Engineer: A glutamate on one of the target's helices meets both an arginine and a tyrosine of our nanobody. The target is a Roadblock/LC7 domain-containing protein from Nonomuraea.

Target sequence: MDNLKQGALGIDLMISELVDADPGITHAAVISTDGRPLATTLHLAPGRAELLASYACELLKLAWGAATGFNAGSAHQVMIEMGGGVLITQTINDHLGLAVLADPECDLGNVAWHITHVANEVRQTVTPDVQKALHATRFR

Starting nanobody: QVQLQESGGGLVQAGGSLRLSCAVSGIIFSSSRMYWYRQAPGKQRELVAIIGYSGKAFYADSAKGRFTISRDNTKNTVYLQMDNLKPEDTAVYYCNAFYNGRQYWGQGTQVTVSS

The predicted pose of the binder on its target:
């Protein structure tokens, strides 16, 4: 219990600091690859966290399909530049992703760098047991 | 060359206090998250506390209310203040840094709490 809970709760600190470290980042979430938000940094209108997770999940699935189709290994990151912002999703492992919303005038290189490093840190702290606890605790 | 050096461990009676230090070199300390882990004999290594580069802290349930993690960026040092120590706190305590996508570990310092 303690080890599983500790790892899962530490993820909130990591994504909170991601938003704090880059002024262009407005929101971050760890999502399941089945389309559910597992941890978030920002309160959104009802259903917006679920919307973010759903889109991030589908983008990563498409990216994995492209990587497979071009024999390019695994997919790592997808970015959508929109008129009102940027959505970036990053693979953590087979079951988890990191999704970030950023301002349209953000420094994309810095944002991508921060996302990659946080995703790697989450990946190294999440074991199968921690992942199971995260799914059970946050979004029963 | 990255180095983490723990100090401050020792023998203490139950109810006592210890302050652990971890001096860090070879990284940009102000950009790292710092972790304290511990490992008791025959048990898996477990997280005790995290301090972020912002100064935000997270504590395992076993440490909450008794331990305080802090950092001094001018000294490149992270601290763990351990109060109201119990025999179950007996373990080797490890400092860990996550910096630029990699983990770095110290060699550990022994804490022994006698009843």

Analyst: That glutamate is E121, numbering sequentially along each chain. It contacts binder R33 and Y35, while target E17 engages R33, Y53 and S54. The structures and binding outcomes here are all computational predictions, and none has been measured in an experiment.

Engineer: The starting design is our incumbent. What about S to R at position 54, F to Y at 98 and N to W at 100?

Analyst: The calculation strongly disfavors this step. Binder S54 in CDR2 hydrogen-bonds to target E17, and F98 in CDR3 rests against target N120, E121 and Q124. All three replacements are larger, so crowding is possible, but the variant has no reliable pose to inspect.

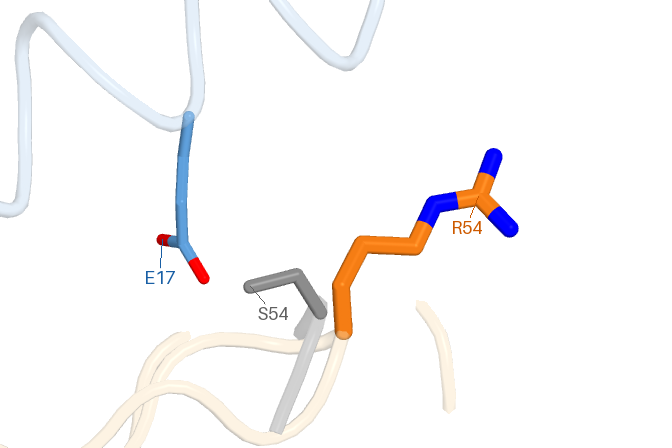
S to R at position 54 near target E17, overlaid on the incumbent's pose, with the old side chain gray, the new orange and target residues blue. Only one of the repeated predictions is pictured each time, with dashes for its possible hydrogen bonds; some don't hold up in repeat predictions, and the text doesn't count them.

Engineer: And Y to R at position 35 with F to L at 58?

Analyst: This pair is predicted to boost binding and becomes the incumbent. In CDR1, a hydrogen bond to target E121 becomes a salt bridge. In CDR2, L58 lies against target L9 and L13, where phenylalanine met L9 and G10. Charge pairing and contact among leucines could both help, but their shares are unknown.

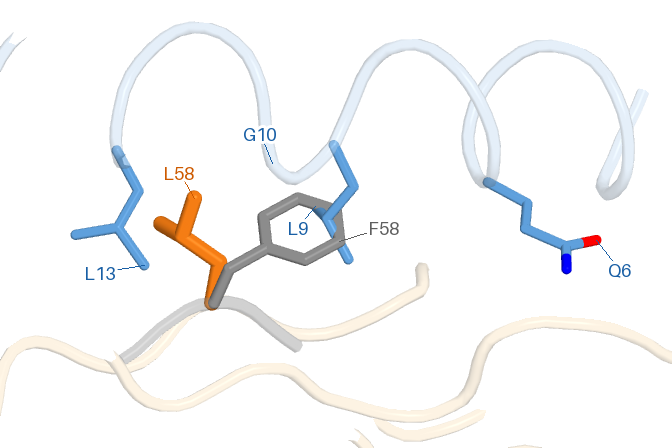
F to L at position 58, with target Q6, L9, G10 and L13.

Engineer: How about S to I at position 31, R to F at 33 and K to R at 56?

Analyst: They underperform badly in silico, with no dependable pose. Binder R33 in CDR1 packs against target M14 and forms salt bridges with E17 and E121, which phenylalanine cannot do. Binder K56 in CDR2 contacts target L13 and S16, while S31 has no steady partner.

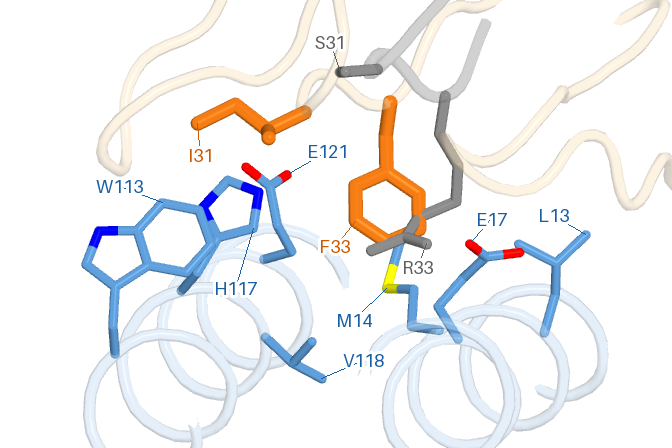
R to F at position 33 and S to I at 31, with target M14, E17, E121 and neighbors.

Engineer: Take L to W at position 58, Y to V at 59 and F to L at 98.

Analyst: A large loss of affinity is expected. Tryptophan may be too bulky beside target L9 and L13, and leucine may cover less of target E121, Q124 and T125 than F98 does. Binder Y59 has no consistent contact to lose. Without a credible pose, these remain guesses.

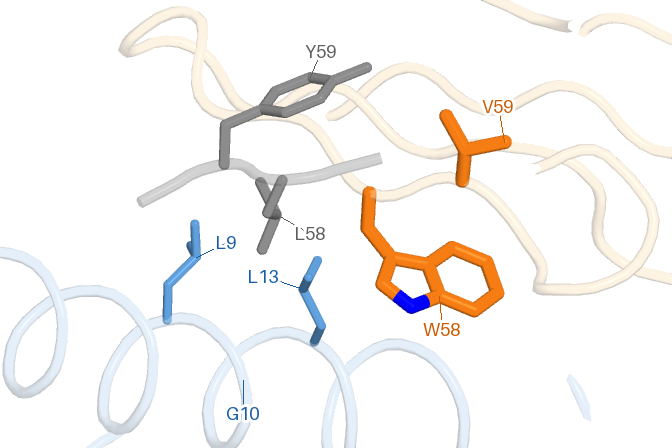
L to W at position 58 and Y to V at 59, with target L9, G10 and L13.

Engineer: What of R to L at position 33, I to L at 50 and K to L at 56?

Analyst: That is predicted to be highly damaging. Binder I50 and K56 both touch target L13, a reasonable partner for leucine. However, the step removes two positive charges facing an acidic site, along with K56's hydrogen bond to target S16. That may be why no convincing complex emerges.

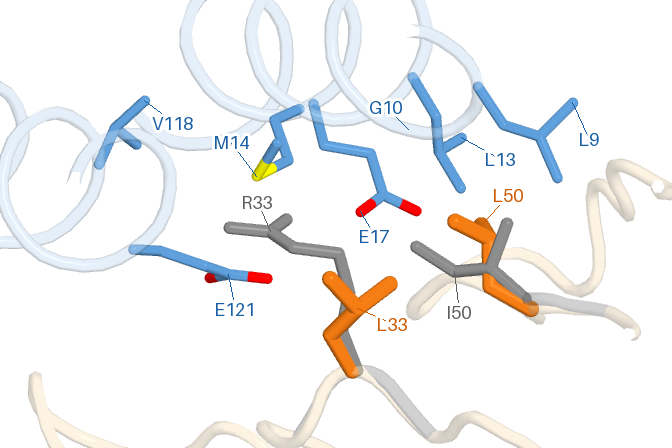
R to L at position 33 and I to L at 50, overlaid on the incumbent's pose, with target L13, E17, E121 and neighbors.

Engineer: And R to Q at position 35, S to K at 54 and G to N at 55?

Analyst: Predicted binding falls sharply, and the pose is uncertain. Glutamine cannot keep the salt bridge to target E121. Lysine might seem to suit target E17, but it replaces a serine already hydrogen-bonded there, while the adjacent binder G55 only grazes E17.

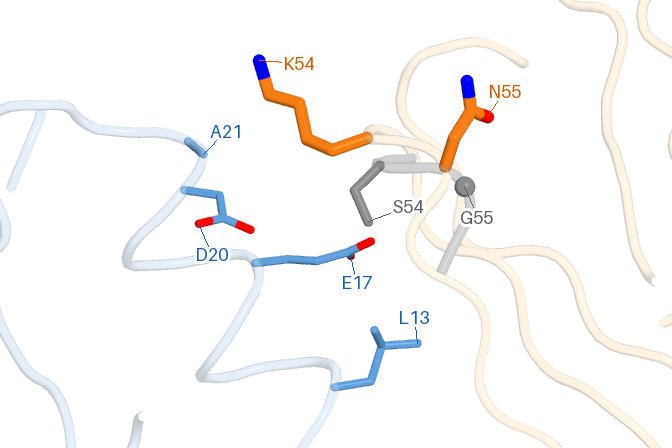
S to K at position 54 and G to N at 55, with target L13, E17, D20 and A21.

Engineer: Suppose we take just R to F at position 33 and K to R at 56.

Analyst: The pair is heavily disfavored by the calculation, again with no trustworthy pose, so the earlier loss does not require the edit at 31. Since position 56 stays positive, I suspect the missing salt bridges from binder R33 to target E17 and E121.

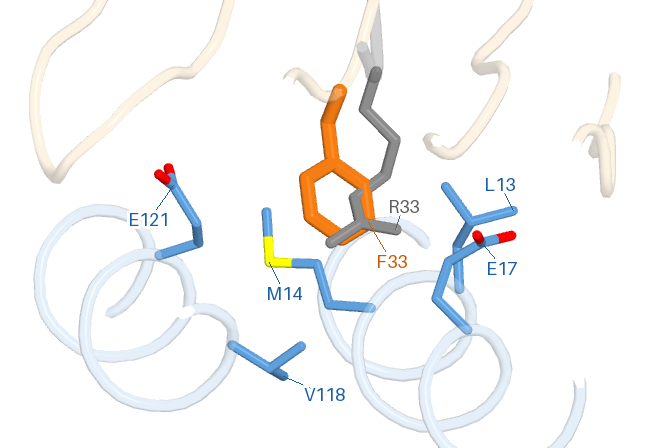
R to F at position 33, with target L13, M14, E17, V118 and E121.

Engineer: What about R to Y at both positions 33 and 35, with F to L at 98?

Analyst: This underperforms by a wide margin in silico. Tyrosines can donate hydrogen bonds, but neither supplies the charge that the arginines bring to target E121. The ring against target Q124 and T125 also goes, and the model settles on no clear arrangement.

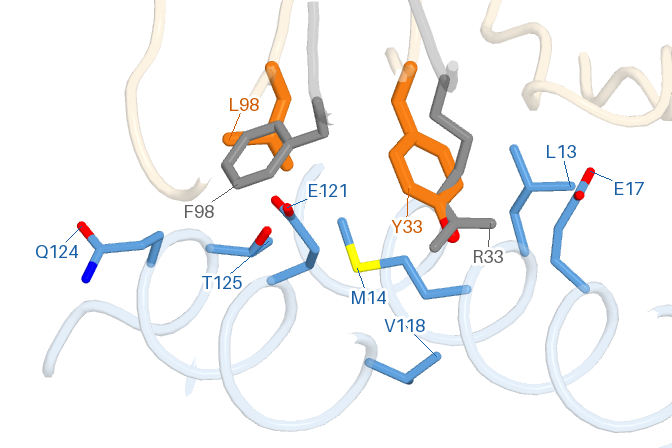
R to Y at position 33 and F to L at 98, with target E17, E121, Q124 and neighbors.

Engineer: Consider R to G at position 35 and Q to F at 103.

Analyst: Together they are expected to reduce affinity greatly. Glycine gives up the salt bridge to target E121, and phenylalanine cannot reproduce the side-chain hydrogen bonding of Q103, the CDR3 partner of target Q124. No reliable pose shows which matters more.

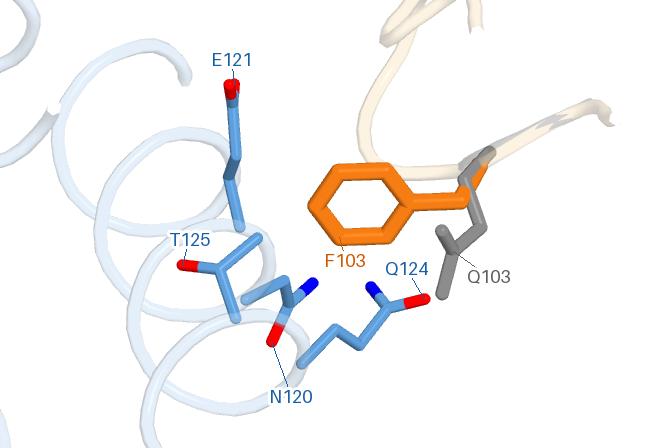
Q to F at position 103, overlaid on the incumbent's pose, with target N120, E121, Q124 and T125.

Engineer: How do R to Y at position 35, F to L at 98 and N to D at 100 fare?

Analyst: They are predicted to diminish binding severely. Binder Y35 only brushes target M14, with no salt bridge to E121. Binder L98 keeps target E121 and T125 but loses Q124, as do binder G101 and Q103. Binder D100 gives up packing against target W113 and H117 and sits near E121, where like charges may repel.

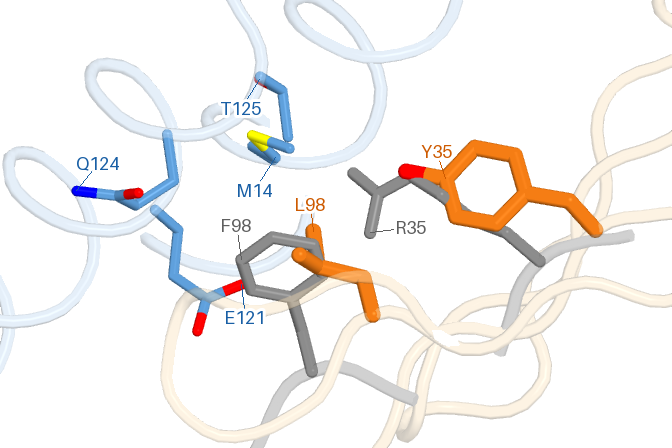
F to L at position 98 and R to Y at 35, with target M14, E121, Q124 and T125.

Engineer: And R to Q at position 35 with G to L at 101?

Analyst: The calculation disfavors this strongly and yields no secure pose. The salt bridge from position 35 to target E121 is again removed. Binder G101 in CDR3 hydrogen-bonds through its backbone to target Q124, and leucine may suit those polar surroundings poorly.

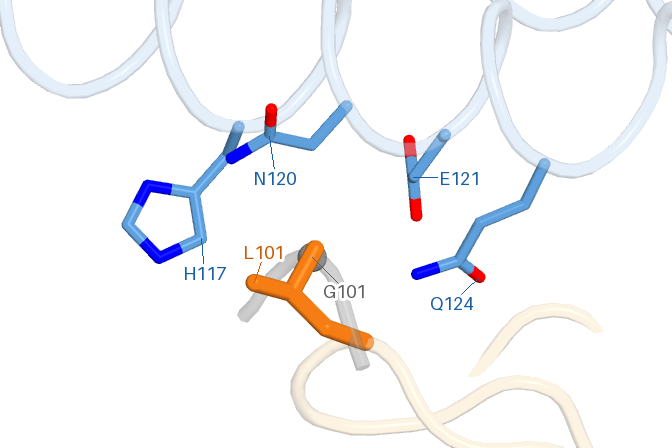
G to L at position 101, with target H117, N120, E121 and Q124.

Engineer: What about G to P at position 52 and F to N at 98?

Analyst: Severe damage to binding is predicted. Binder G52 hardly meets target L13 and E17, but proline could distort the CDR2 loop that holds E17. Asparagine also offers less packing surface than F98. With the pose unresolved, either explanation is possible.

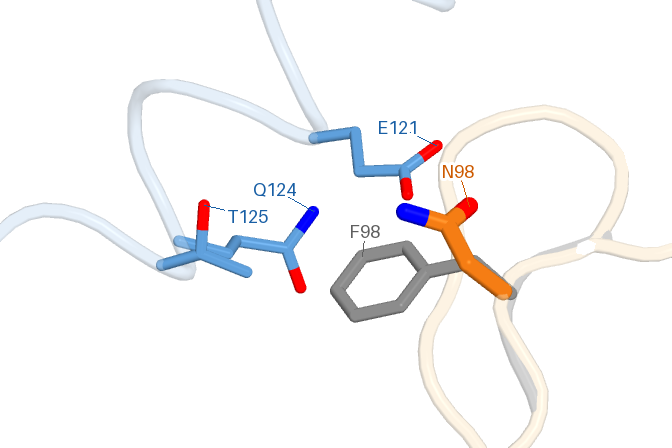
F to N at position 98, overlaid on the incumbent's pose, with target E121, Q124 and T125.

Engineer: Take L to A at position 58, Y to R at 59 and G to E at 101.

Analyst: This outperforms the incumbent in silico, and all three edits carry forward. Binder E101 packs against and hydrogen-bonds to target H117 and N120, while its backbone bonds to N120 and Q124. Binder A58 and R59 only skim target L9, and Y53 loses one hydrogen bond to target E17. The new polar network plausibly outweighs those losses, though no variant isolates it.

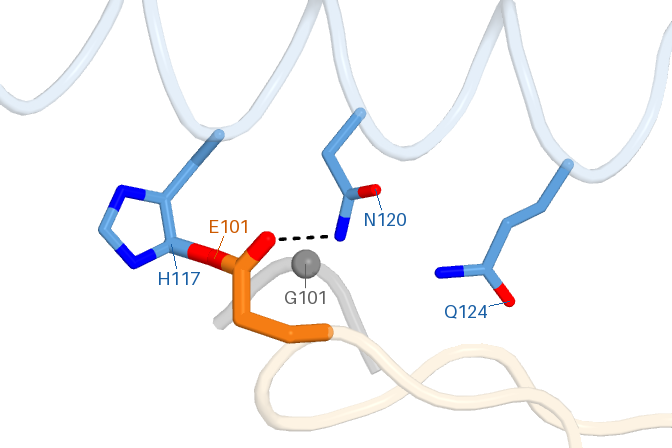
G to E at position 101, with target H117, N120 and Q124.

Engineer: And K to R at position 56 with Q to N at 103?

Analyst: These are expected to reduce affinity, so the incumbent stays. Binder R56 keeps lysine's salt bridge to target D20 but loses the hydrogen bond to S16. The shorter N103 still bonds to target Q124, though no longer to its backbone, and loses T125. Side-chain reach and shape seem to matter even when the chemistry is conserved.

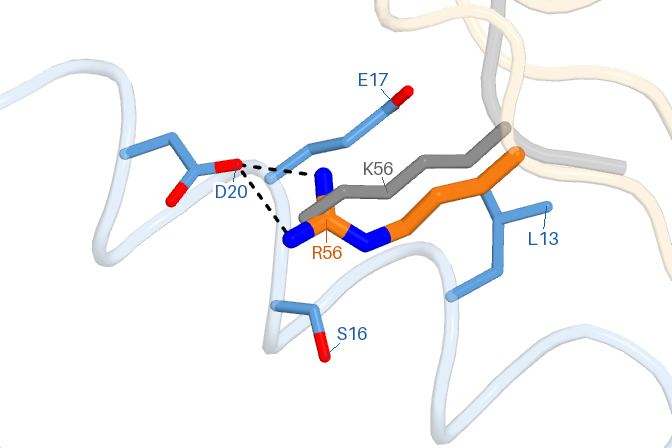
K to R at position 56, with target L13, S16, E17 and D20.

Engineer: What of S to I at position 31 and F to L at 98?

Analyst: The pair underperforms drastically in silico, leaving no credible pose. Binder S31 has no steady contact, so losing F98's ring against target E121 and Q124 is the likelier cause, although isoleucine may contribute.

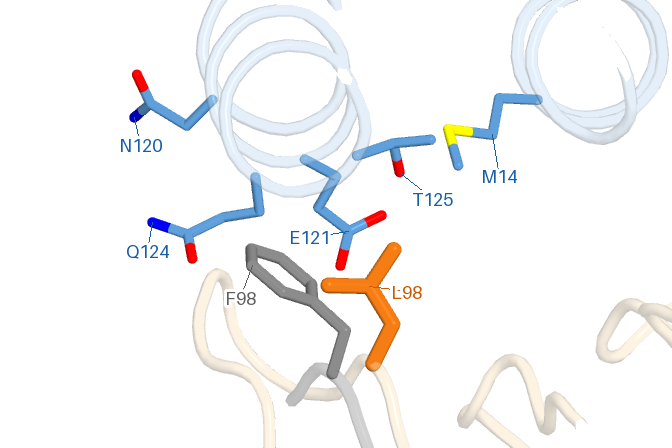
F to L at position 98, with target M14, N120, E121, Q124 and T125.

Engineer: Which design is best overall?

Analyst: The one carrying R35, A58, R59 and E101. The calculation strongly favors it over the start and models its interface confidently.

Final nanobody: QVQLQESGGGLVQAGGSLRLSCAVSGIIFSSSRMRWYRQAPGKQRELVAIIGYSGKAARADSAKGRFTISRDNTKNTVYLQMDNLKPEDTAVYYCNAFYNERQYWGQGTQVTVSS

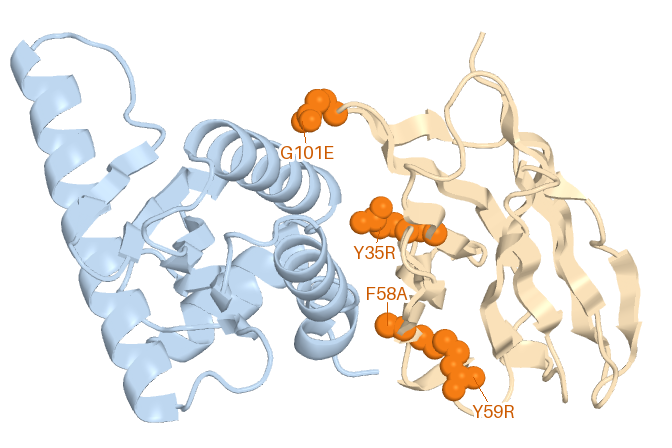
The final complex, target pale blue and binder pale orange, with side chains that differ from the start as orange spheres.

Engineer: So what does this target want?

Analyst: The predictions favor arginines at binder positions 33 and 35 against target E121, with R33 also reaching E17. They favor Y53 and a small, polar S54 at target E17, and K56 at target S16 and D20. In CDR3, they favor F98's ring against target E121 and Q124, E101 at target H117 and N120, and Q103 at target Q124 and T125. Alanine suffices at binder position 58.

Avoid removing those positive charges, lengthening position 54 or replacing F98. Every step that does so fares much worse in the predictions, although each combines several edits, so the individual penalties remain inferences.